Client: I have a nanobody designed against ribosomal protein L29, from the 50S subunit of Thermococcus.

The target sequence is: MENLKLIQKKLEVVKKHKELLMLEEAKLIRMMYQRKAGVSKKLAVVKREKFMALAQEAKLLRILKQNGYPAV

The starting binder is: QVQLQESGGGLVQPGGSLRLSCAASGFTSDFYYMSWVRQAPGEGREWVSSIRWSSDTTYYADSVKGRFTIARDNVKNTLYLLMDSLKSDDTAVYYCARYDNGTAEISWGQGTQVTVSS

Here is the predicted structure of the unmutated complex.
């Protein structure tokens, strides 16, 4: 059983990775608009990883909320 | 079960250099990020740098850009943070963290102390 302070640490990591994935996604979308080769596979991977990060963030936030711990 | 062990911290003068290491073991995937996060006394945690393990894409906080370099050794499964031009504001416990892209699991090391003092 994970303690709430460890869950807060994990939330910080997943929030940062979500941010990095969004930046990478934006760069890949621009490269697709510029018609650069090899981008669509990379974009699909980044979109899947972003979805996983969003789901994990939601999971960790639910755990904190259920235990009366603010996400702030 | 992923295990992360930081080392290489110490006392250093302003303007000095240090190399931190994070030995990683116990995982079966190459699809992950590794990060350095630091915490100064009485402060919150501050993200420092990340590397996407499979592609060597690196990311830096503005406060360390141009001074710190994140690097990896795939053979040793070891992450490095090369710190140059150290300032007193860099004094902190430095933690290594791993984020698995496939499972969204996060692992966190125990930290290594860096002290920059004249």
């Amino acid at each position: 059983m994970e303690n709430l302070k460890l869950i807060q640490k994990k939330l910080e990591v997943v929030k940062k990775h979500k941010e990095l994935l969004m930046l990478e996604e934006a760069k890949l979308i621009r490269m697709m608009y510029q018609r650069k080769a090899g981008v669509s596979k990379k974009l699909a991977v980044v979109k899947r990883e972003k979805f996983m990060a969003l789901a994990q963030e939601a999971k960790l936030l639910r755990i904190l909320k259920q235990n009366g711990y603010p996400a702030v | 079960q992923v295990q992360l062990q930081e080392s290489g911290g110490g006392l250093v003068q302003p303007g000095g250099s240090l190399r931190l290491s994070c030995a990683a073991s116990g995982f079966t995937s190459d699809f992950y990020y590794m990060s350095w996060v630091r915490q100064a006394p009485g402060e919150g945690r501050e993200w420092v740098s990340s590397i996407r393990w499979s592609s060597d894409t690196t990311y830096y906080a503005d406060s360390v850009k141009g001074r710190f370099t994140i690097a990896r050794d795939n053979v040793k499964n070891t992450l490095y943070l090369l710190m140059d031009s150290l300032k007193s504001d860099d004094t902190a416990v430095y933690y290594c963290a791993r984020y698995d892209n496939g499972t969204a699991e996060i692992s966190w090391g125990q930290g290594t102390q860096v002290t920059v003092s004249s």

How does it sit?

Consultant: All structures and binding outcomes here are computer predictions, not measurements. Numbering runs sequentially along each chain, without an antibody scheme.

The binder lies against a helical surface. Its CDR1 residue Tyr33 rests on target His17 and Leu21. In CDR2, Arg52 forms a salt bridge with target Glu49, while Tyr59 meets target Leu20 and Glu24. In CDR3, Tyr99 covers target Val14 and His17, Asn101 and Ala104 reach target Glu49 and Gln56 respectively, and Ile106 touches target Lys10 and Val13. Framework residues Arg45, Trp47 and Trp108 line the target between Lys9 and Lys16.

Client: The first candidate is Tyr33Leu, replacing the ring on target His17 and Leu21. Does it strengthen the hold?

Consultant: No, predicted binding gets weaker. No reliable pose emerges, so contacts cannot explain the loss.

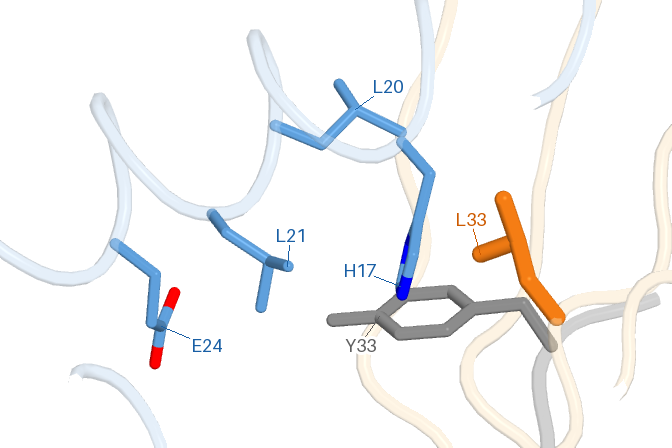
Tyr33Leu near target His17 and Leu21, with the old side chain gray, the new one orange and target residues blue. Here and below, any dashes link polar atoms that lie close in one sampled model; the text goes by what most predictions agree on, which may be fewer bonds.

Client: Binder Ser50, in CDR2, only grazes target Leu20. Is binding better with Ser50Arg?

Consultant: No, it is predicted to be worse. The arginine hydrogen-bonds to target His17 and lies against Leu20, but contacts with target Lys9 and the backbone bond to Gln56 disappear. Accommodating a long side chain here probably shifts the binder.

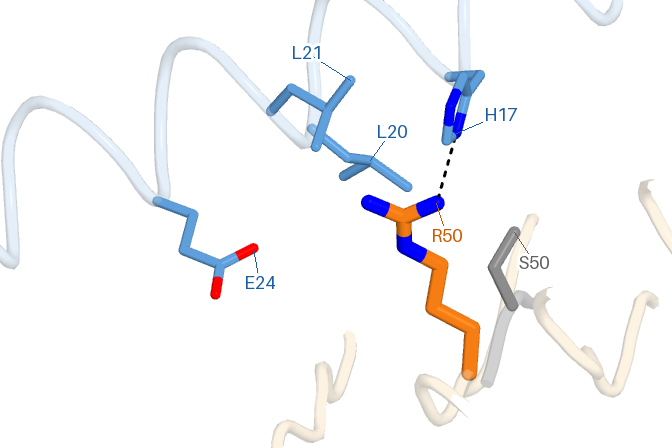
Ser50Arg beside target His17 and Leu20.

Client: Binder Phe31, in CDR1, has no lasting target contact. Does Phe31Arg make a worse binder than the start?

Consultant: No, it is predicted to bind better, and becomes the working design. Arg31 forms a salt bridge with target Glu49, despite sitting near the target's positive Arg48. Binder Ser35 gains a hydrogen bond to target His17, while binder Asn101 loses its bond to Glu49. A flexible, charged side chain probably suits this polar spot better than an unpartnered ring.

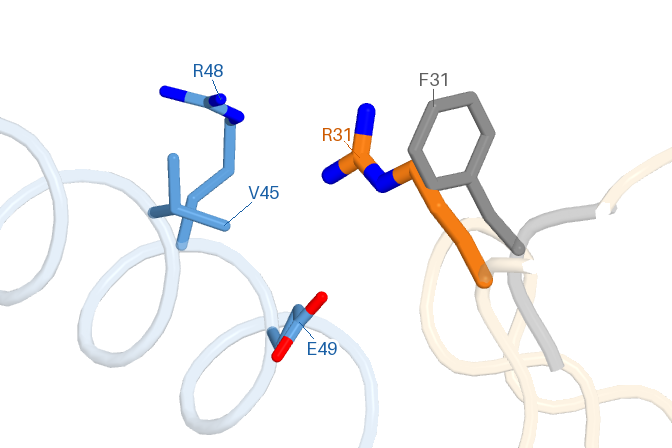
Phe31Arg with target Val45, Arg48 and Glu49.

Client: Binder Ile106 now touches target Lys10, Val13 and Val14. Does Ile106Val tighten the hold?

Consultant: Yes, predicted binding strengthens, and the change is kept. Valine retains target Lys10 and Val13 but gives up Val14, while binder Tyr99 gains contact with Val13. Being one carbon smaller may let it settle more comfortably against the helix.

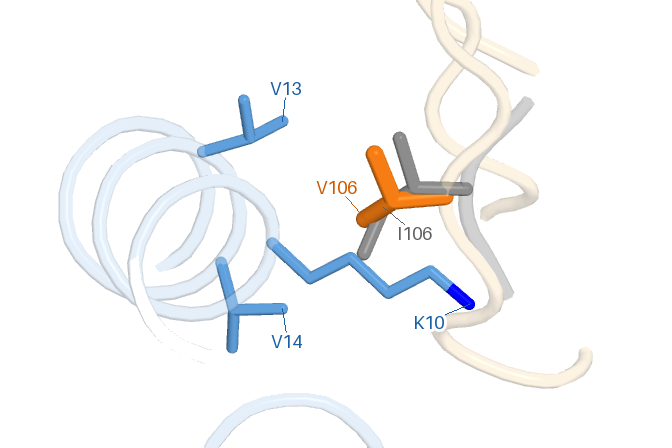
Ile106Val with target Lys10, Val13 and Val14.

Client: Binder Asn101 rests against target Glu49. Does the nanobody bind better with Asn101His?

Consultant: No, the prediction is worse. Histidine hydrogen-bonds to Glu49, but binder Arg31 loses its salt bridge there, and binder Tyr33 and Arg52 lose their polar links to target Glu24. The new bond seems to disrupt a more useful network.

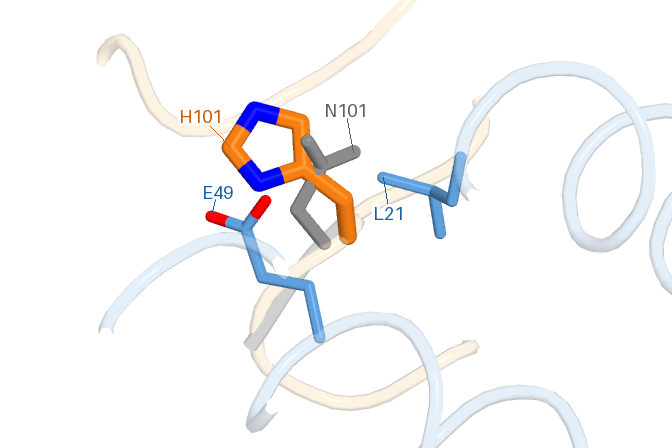
Asn101His near target Leu21 and Glu49.

Client: Binder Arg52 pairs with both target Glu24 and Glu49. Is Arg52Lys worse than the working design?

Consultant: No, modelled binding is about the same, and Arg52 stays. Lysine keeps only the bridge to target Glu24, which appears sufficient in this setting.

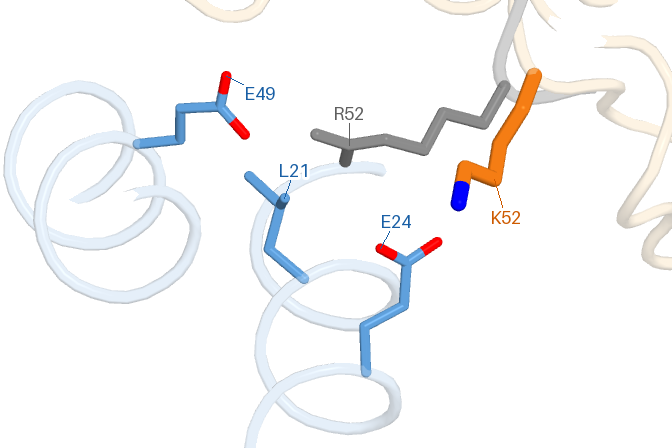
Arg52Lys with target Glu24 and Glu49.

Client: Binder Val106 sits on target Lys10 and Val13. Does Val106Leu strengthen binding?

Consultant: No, it is expected to become far weaker. Leucine touches target Lys9 and Lys10, leaving Val13. Despite some new contacts elsewhere, binder Tyr33 comes off target Leu20 and Leu21, and binder Arg31 loses its salt bridge. Valine and isoleucine both branch next to the backbone, a shape that may fit here better than leucine's.

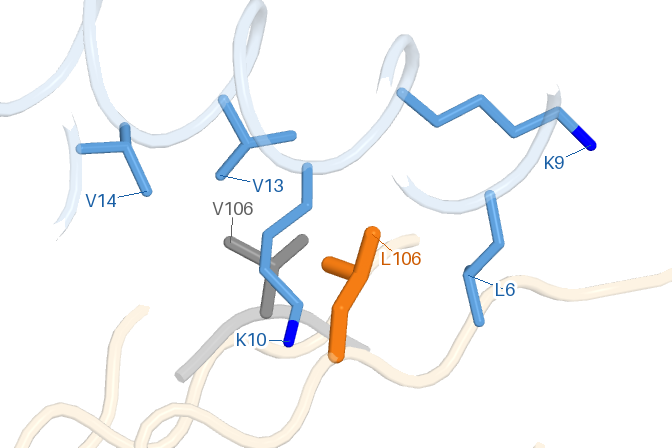
Val106Leu among target Lys9, Lys10 and Val13.

Client: Binder Tyr33 now covers target His17, Leu20 and Leu21 and hydrogen-bonds to Glu24. Is binding better with Tyr33Leu in this background?

Consultant: No, it is predicted to be far worse. Leucine reaches only target His17, and binder Ser35 and Ser50 lose their hydrogen bonds to that histidine. Hydrophobicity alone apparently cannot replace tyrosine's broad ring and hydroxyl.

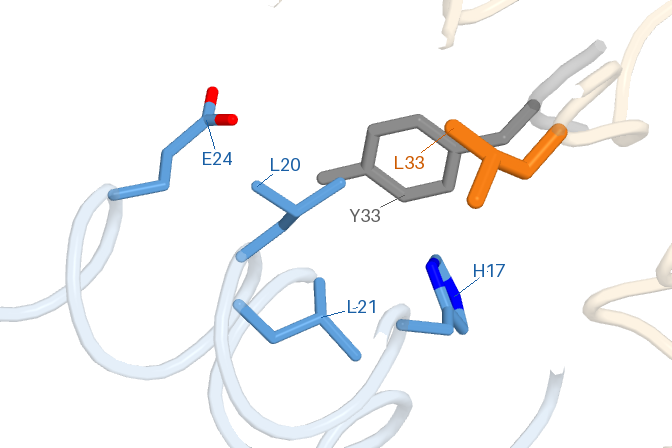
Tyr33Leu with target His17, Leu20, Leu21 and Glu24.

Client: Binder Tyr99 lies across target Val13, Val14 and His17. Does Tyr99Thr leave a poorer binder?

Consultant: Yes, computed binding is far worse. Threonine keeps only target His17, and binder Arg31 loses its bridge to target Glu49. The short side chain probably leaves the two valines poorly covered.

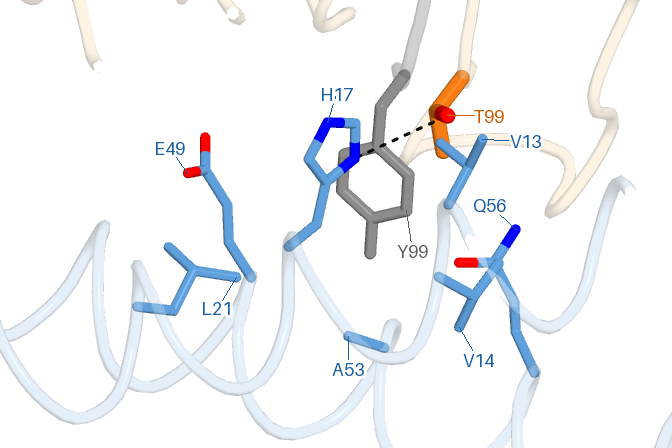
Tyr99Thr near target Val13, Val14 and His17.

Client: Binder Arg31 pairs with target Glu49, close to Arg48. Does Arg31Lys improve the hold?

Consultant: No, predicted binding stays roughly where it was, so Arg31 remains. Lysine makes no persistent target contact. That suggests the earlier gain here owes more to replacing phenylalanine with a positive, polar residue than to one particular salt bridge.

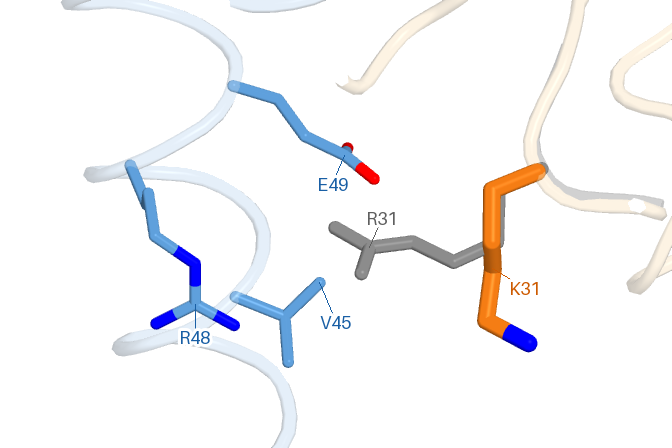
Arg31Lys with target Val45, Arg48 and Glu49.

Client: Binder Tyr59 touches target Leu20 and hydrogen-bonds to Glu24. Does the nanobody bind better with Tyr59Phe?

Consultant: Yes, the prediction is better, and the change joins the working design. Phenylalanine lies against target Leu20, Leu23 and Glu24. Binder Trp47 also reaches Leu20, and binder Glu105 gains a salt bridge with target Lys10. Dropping the hydroxyl probably frees the ring to cover more of the leucine patch.

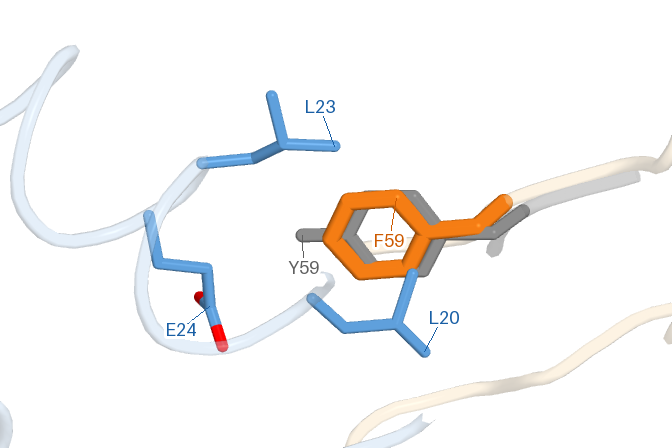
Tyr59Phe beside target Leu20, Leu23 and Glu24.

Client: Binder Tyr33 still meets target His17, Leu20, Leu21 and Glu24. Is Tyr33Gln worse than the working design?

Consultant: Yes, it is predicted to bind far worse. Glutamine touches and hydrogen-bonds to target His17 alone, while binder Ser35 and Ser50 lose their bonds to it. As with leucine, the missing ring seems to cost both direct packing and the neighboring hydrogen bonds.

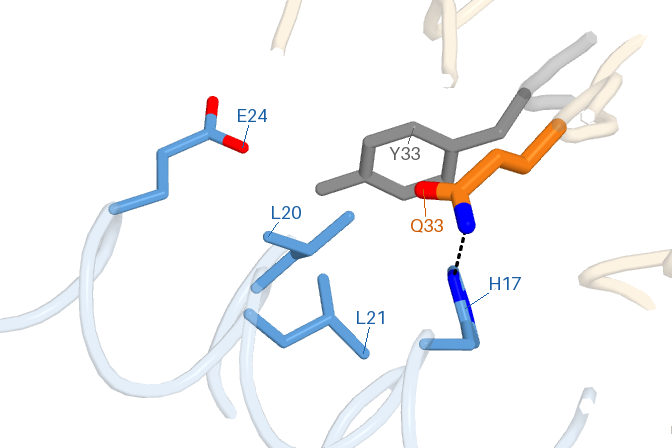
Tyr33Gln with target His17, Leu20, Leu21 and Glu24.

Client: Does Asn101Leu, replacing the binder's amide against target Glu49, strengthen the hold?

Consultant: No, expected binding hardly moves, and Asn101 stays. Leucine keeps target Glu49 and adds Leu21, while binder Glu105 loses its bridge to target Lys10. The gain and loss may cancel.

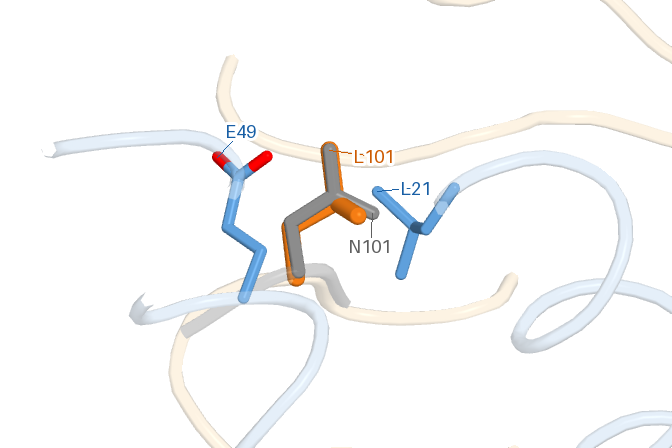
Asn101Leu near target Leu21 and Glu49.

Client: Binder Phe59 covers target Leu20, Leu23 and Glu24. Is binding better with Phe59Ile?

Consultant: No, it is computed to be far worse. Isoleucine touches target Lys16 and Leu20, abandoning Leu23 and Glu24, and binder Arg45 loses its salt bridge with target Glu12. This patch likely needs the reach and flat face of an aromatic ring.

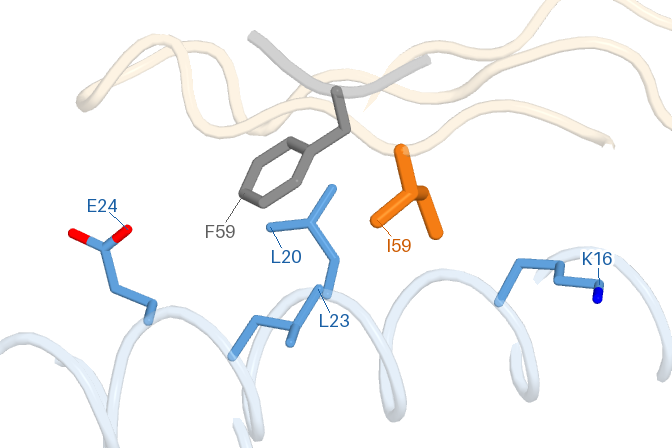
Phe59Ile among target Lys16, Leu20, Leu23 and Glu24.

Client: Binder Arg52 now leans on target Glu24 as well as pairing with it and Glu49. With binder Phe59 present, does Arg52Lys make a worse binder?

Consultant: Yes, predicted binding is worse. Lysine again keeps only the Glu24 bridge, but now binder Phe59 loses target Leu23 and Glu24, and binder Trp47 loses target Leu20. Arginine may support the packing that came with Phe59, which would explain why the same change is neutral in the earlier background.

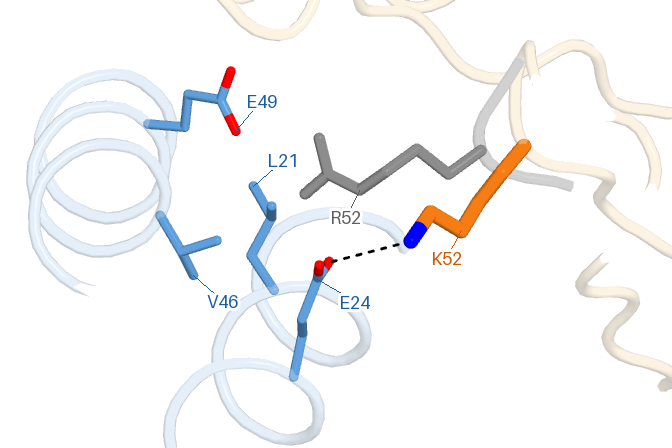
Arg52Lys with target Leu21, Glu24, Val46 and Glu49.

Client: Binder Asn101 still touches target Glu49. Does Asn101Arg give a stronger hold?

Consultant: No, modelled binding weakens. The new arginine forms a salt bridge with Glu49, but binder Arg52 loses its own, and binder Glu105 parts from target Lys10. Like histidine here, it probably competes for an acid that already has partners.

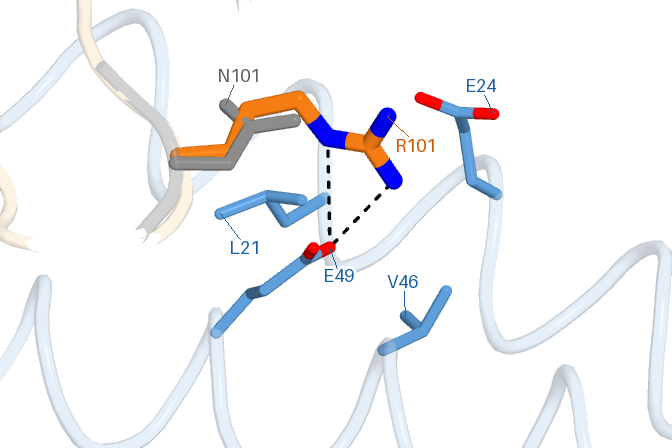
Asn101Arg near target Leu21, Glu24 and Glu49.

Client: Binder Ser50 hydrogen-bonds to target His17. Does the nanobody bind better with Ser50Glu?

Consultant: No, the prediction is far worse. The pose is too uncertain to read contacts from. Since arginine also does poorly, the position may simply lack room for a long side chain of either charge.

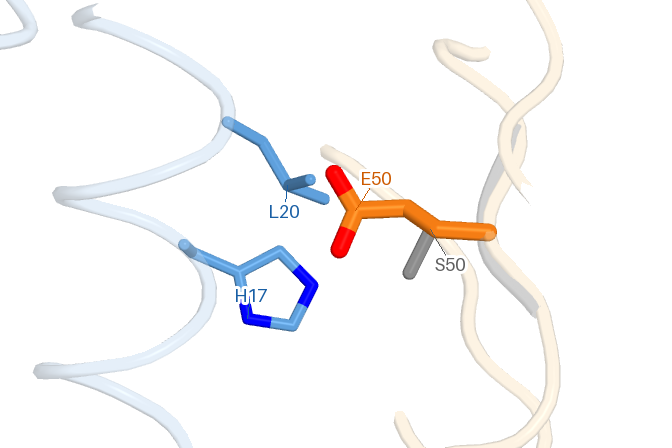
Ser50Glu laid onto the earlier design's pose, beside target His17 and Leu20.

Client: Binder Thr103, in CDR3, just brushes target Met52. Is Thr103Trp worse than the working design?

Consultant: Yes, it is expected to bind far worse. Tryptophan finds no stable partner, and the binder loses the links from Ser50 to target His17, Ala104 to target Gln56 and Glu105 to target Lys10. Its bulk may displace the loop.

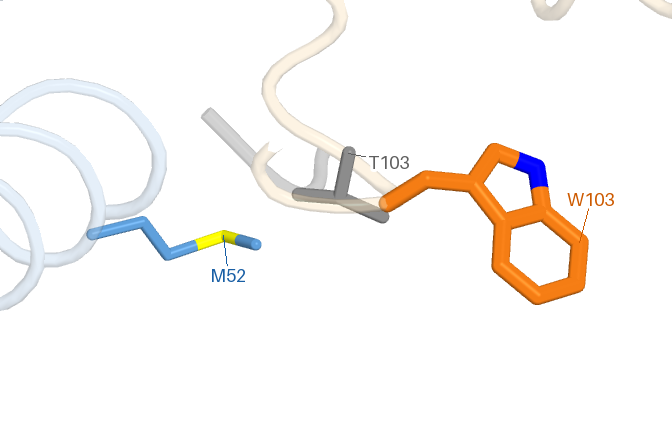
Thr103Trp near target Met52.

Client: Which design ranks best overall?

Consultant: The one carrying Phe31Arg, Ile106Val and Tyr59Phe. It is predicted to bind far better than the start, with a confidently modelled interface.

Its sequence is: QVQLQESGGGLVQPGGSLRLSCAASGFTSDRYYMSWVRQAPGEGREWVSSIRWSSDTTFYADSVKGRFTIARDNVKNTLYLLMDSLKSDDTAVYYCARYDNGTAEVSWGQGTQVTVSS

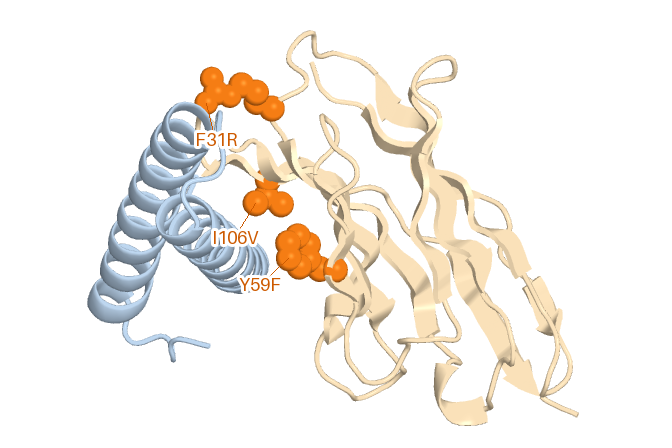
The whole final complex, with the target pale blue, the binder pale orange and the side chains from Phe31Arg, Tyr59Phe and Ile106Val as orange spheres.

Client: What does this target want from a binder?

Consultant: The predictions favor aromatic rings along the target helix from Val13 to Glu24: tyrosine at binder positions 33 and 99, and phenylalanine at 59. Compact residues fit alongside them, with binder Ser50 bonding to target His17 and binder Val106 against target Lys10 and Val13. Near target Glu24 and Glu49, they favor arginine at binder position 52, particularly with Phe59, and either arginine or lysine at 31. Binder position 101 accepts asparagine or leucine.

They disfavor trading those three rings for nonaromatic side chains, putting leucine at 106, adding bulk at 50 or 103, and introducing a rival for target Glu49 at 101. A new hydrogen bond or salt bridge has to be weighed against the contacts it displaces.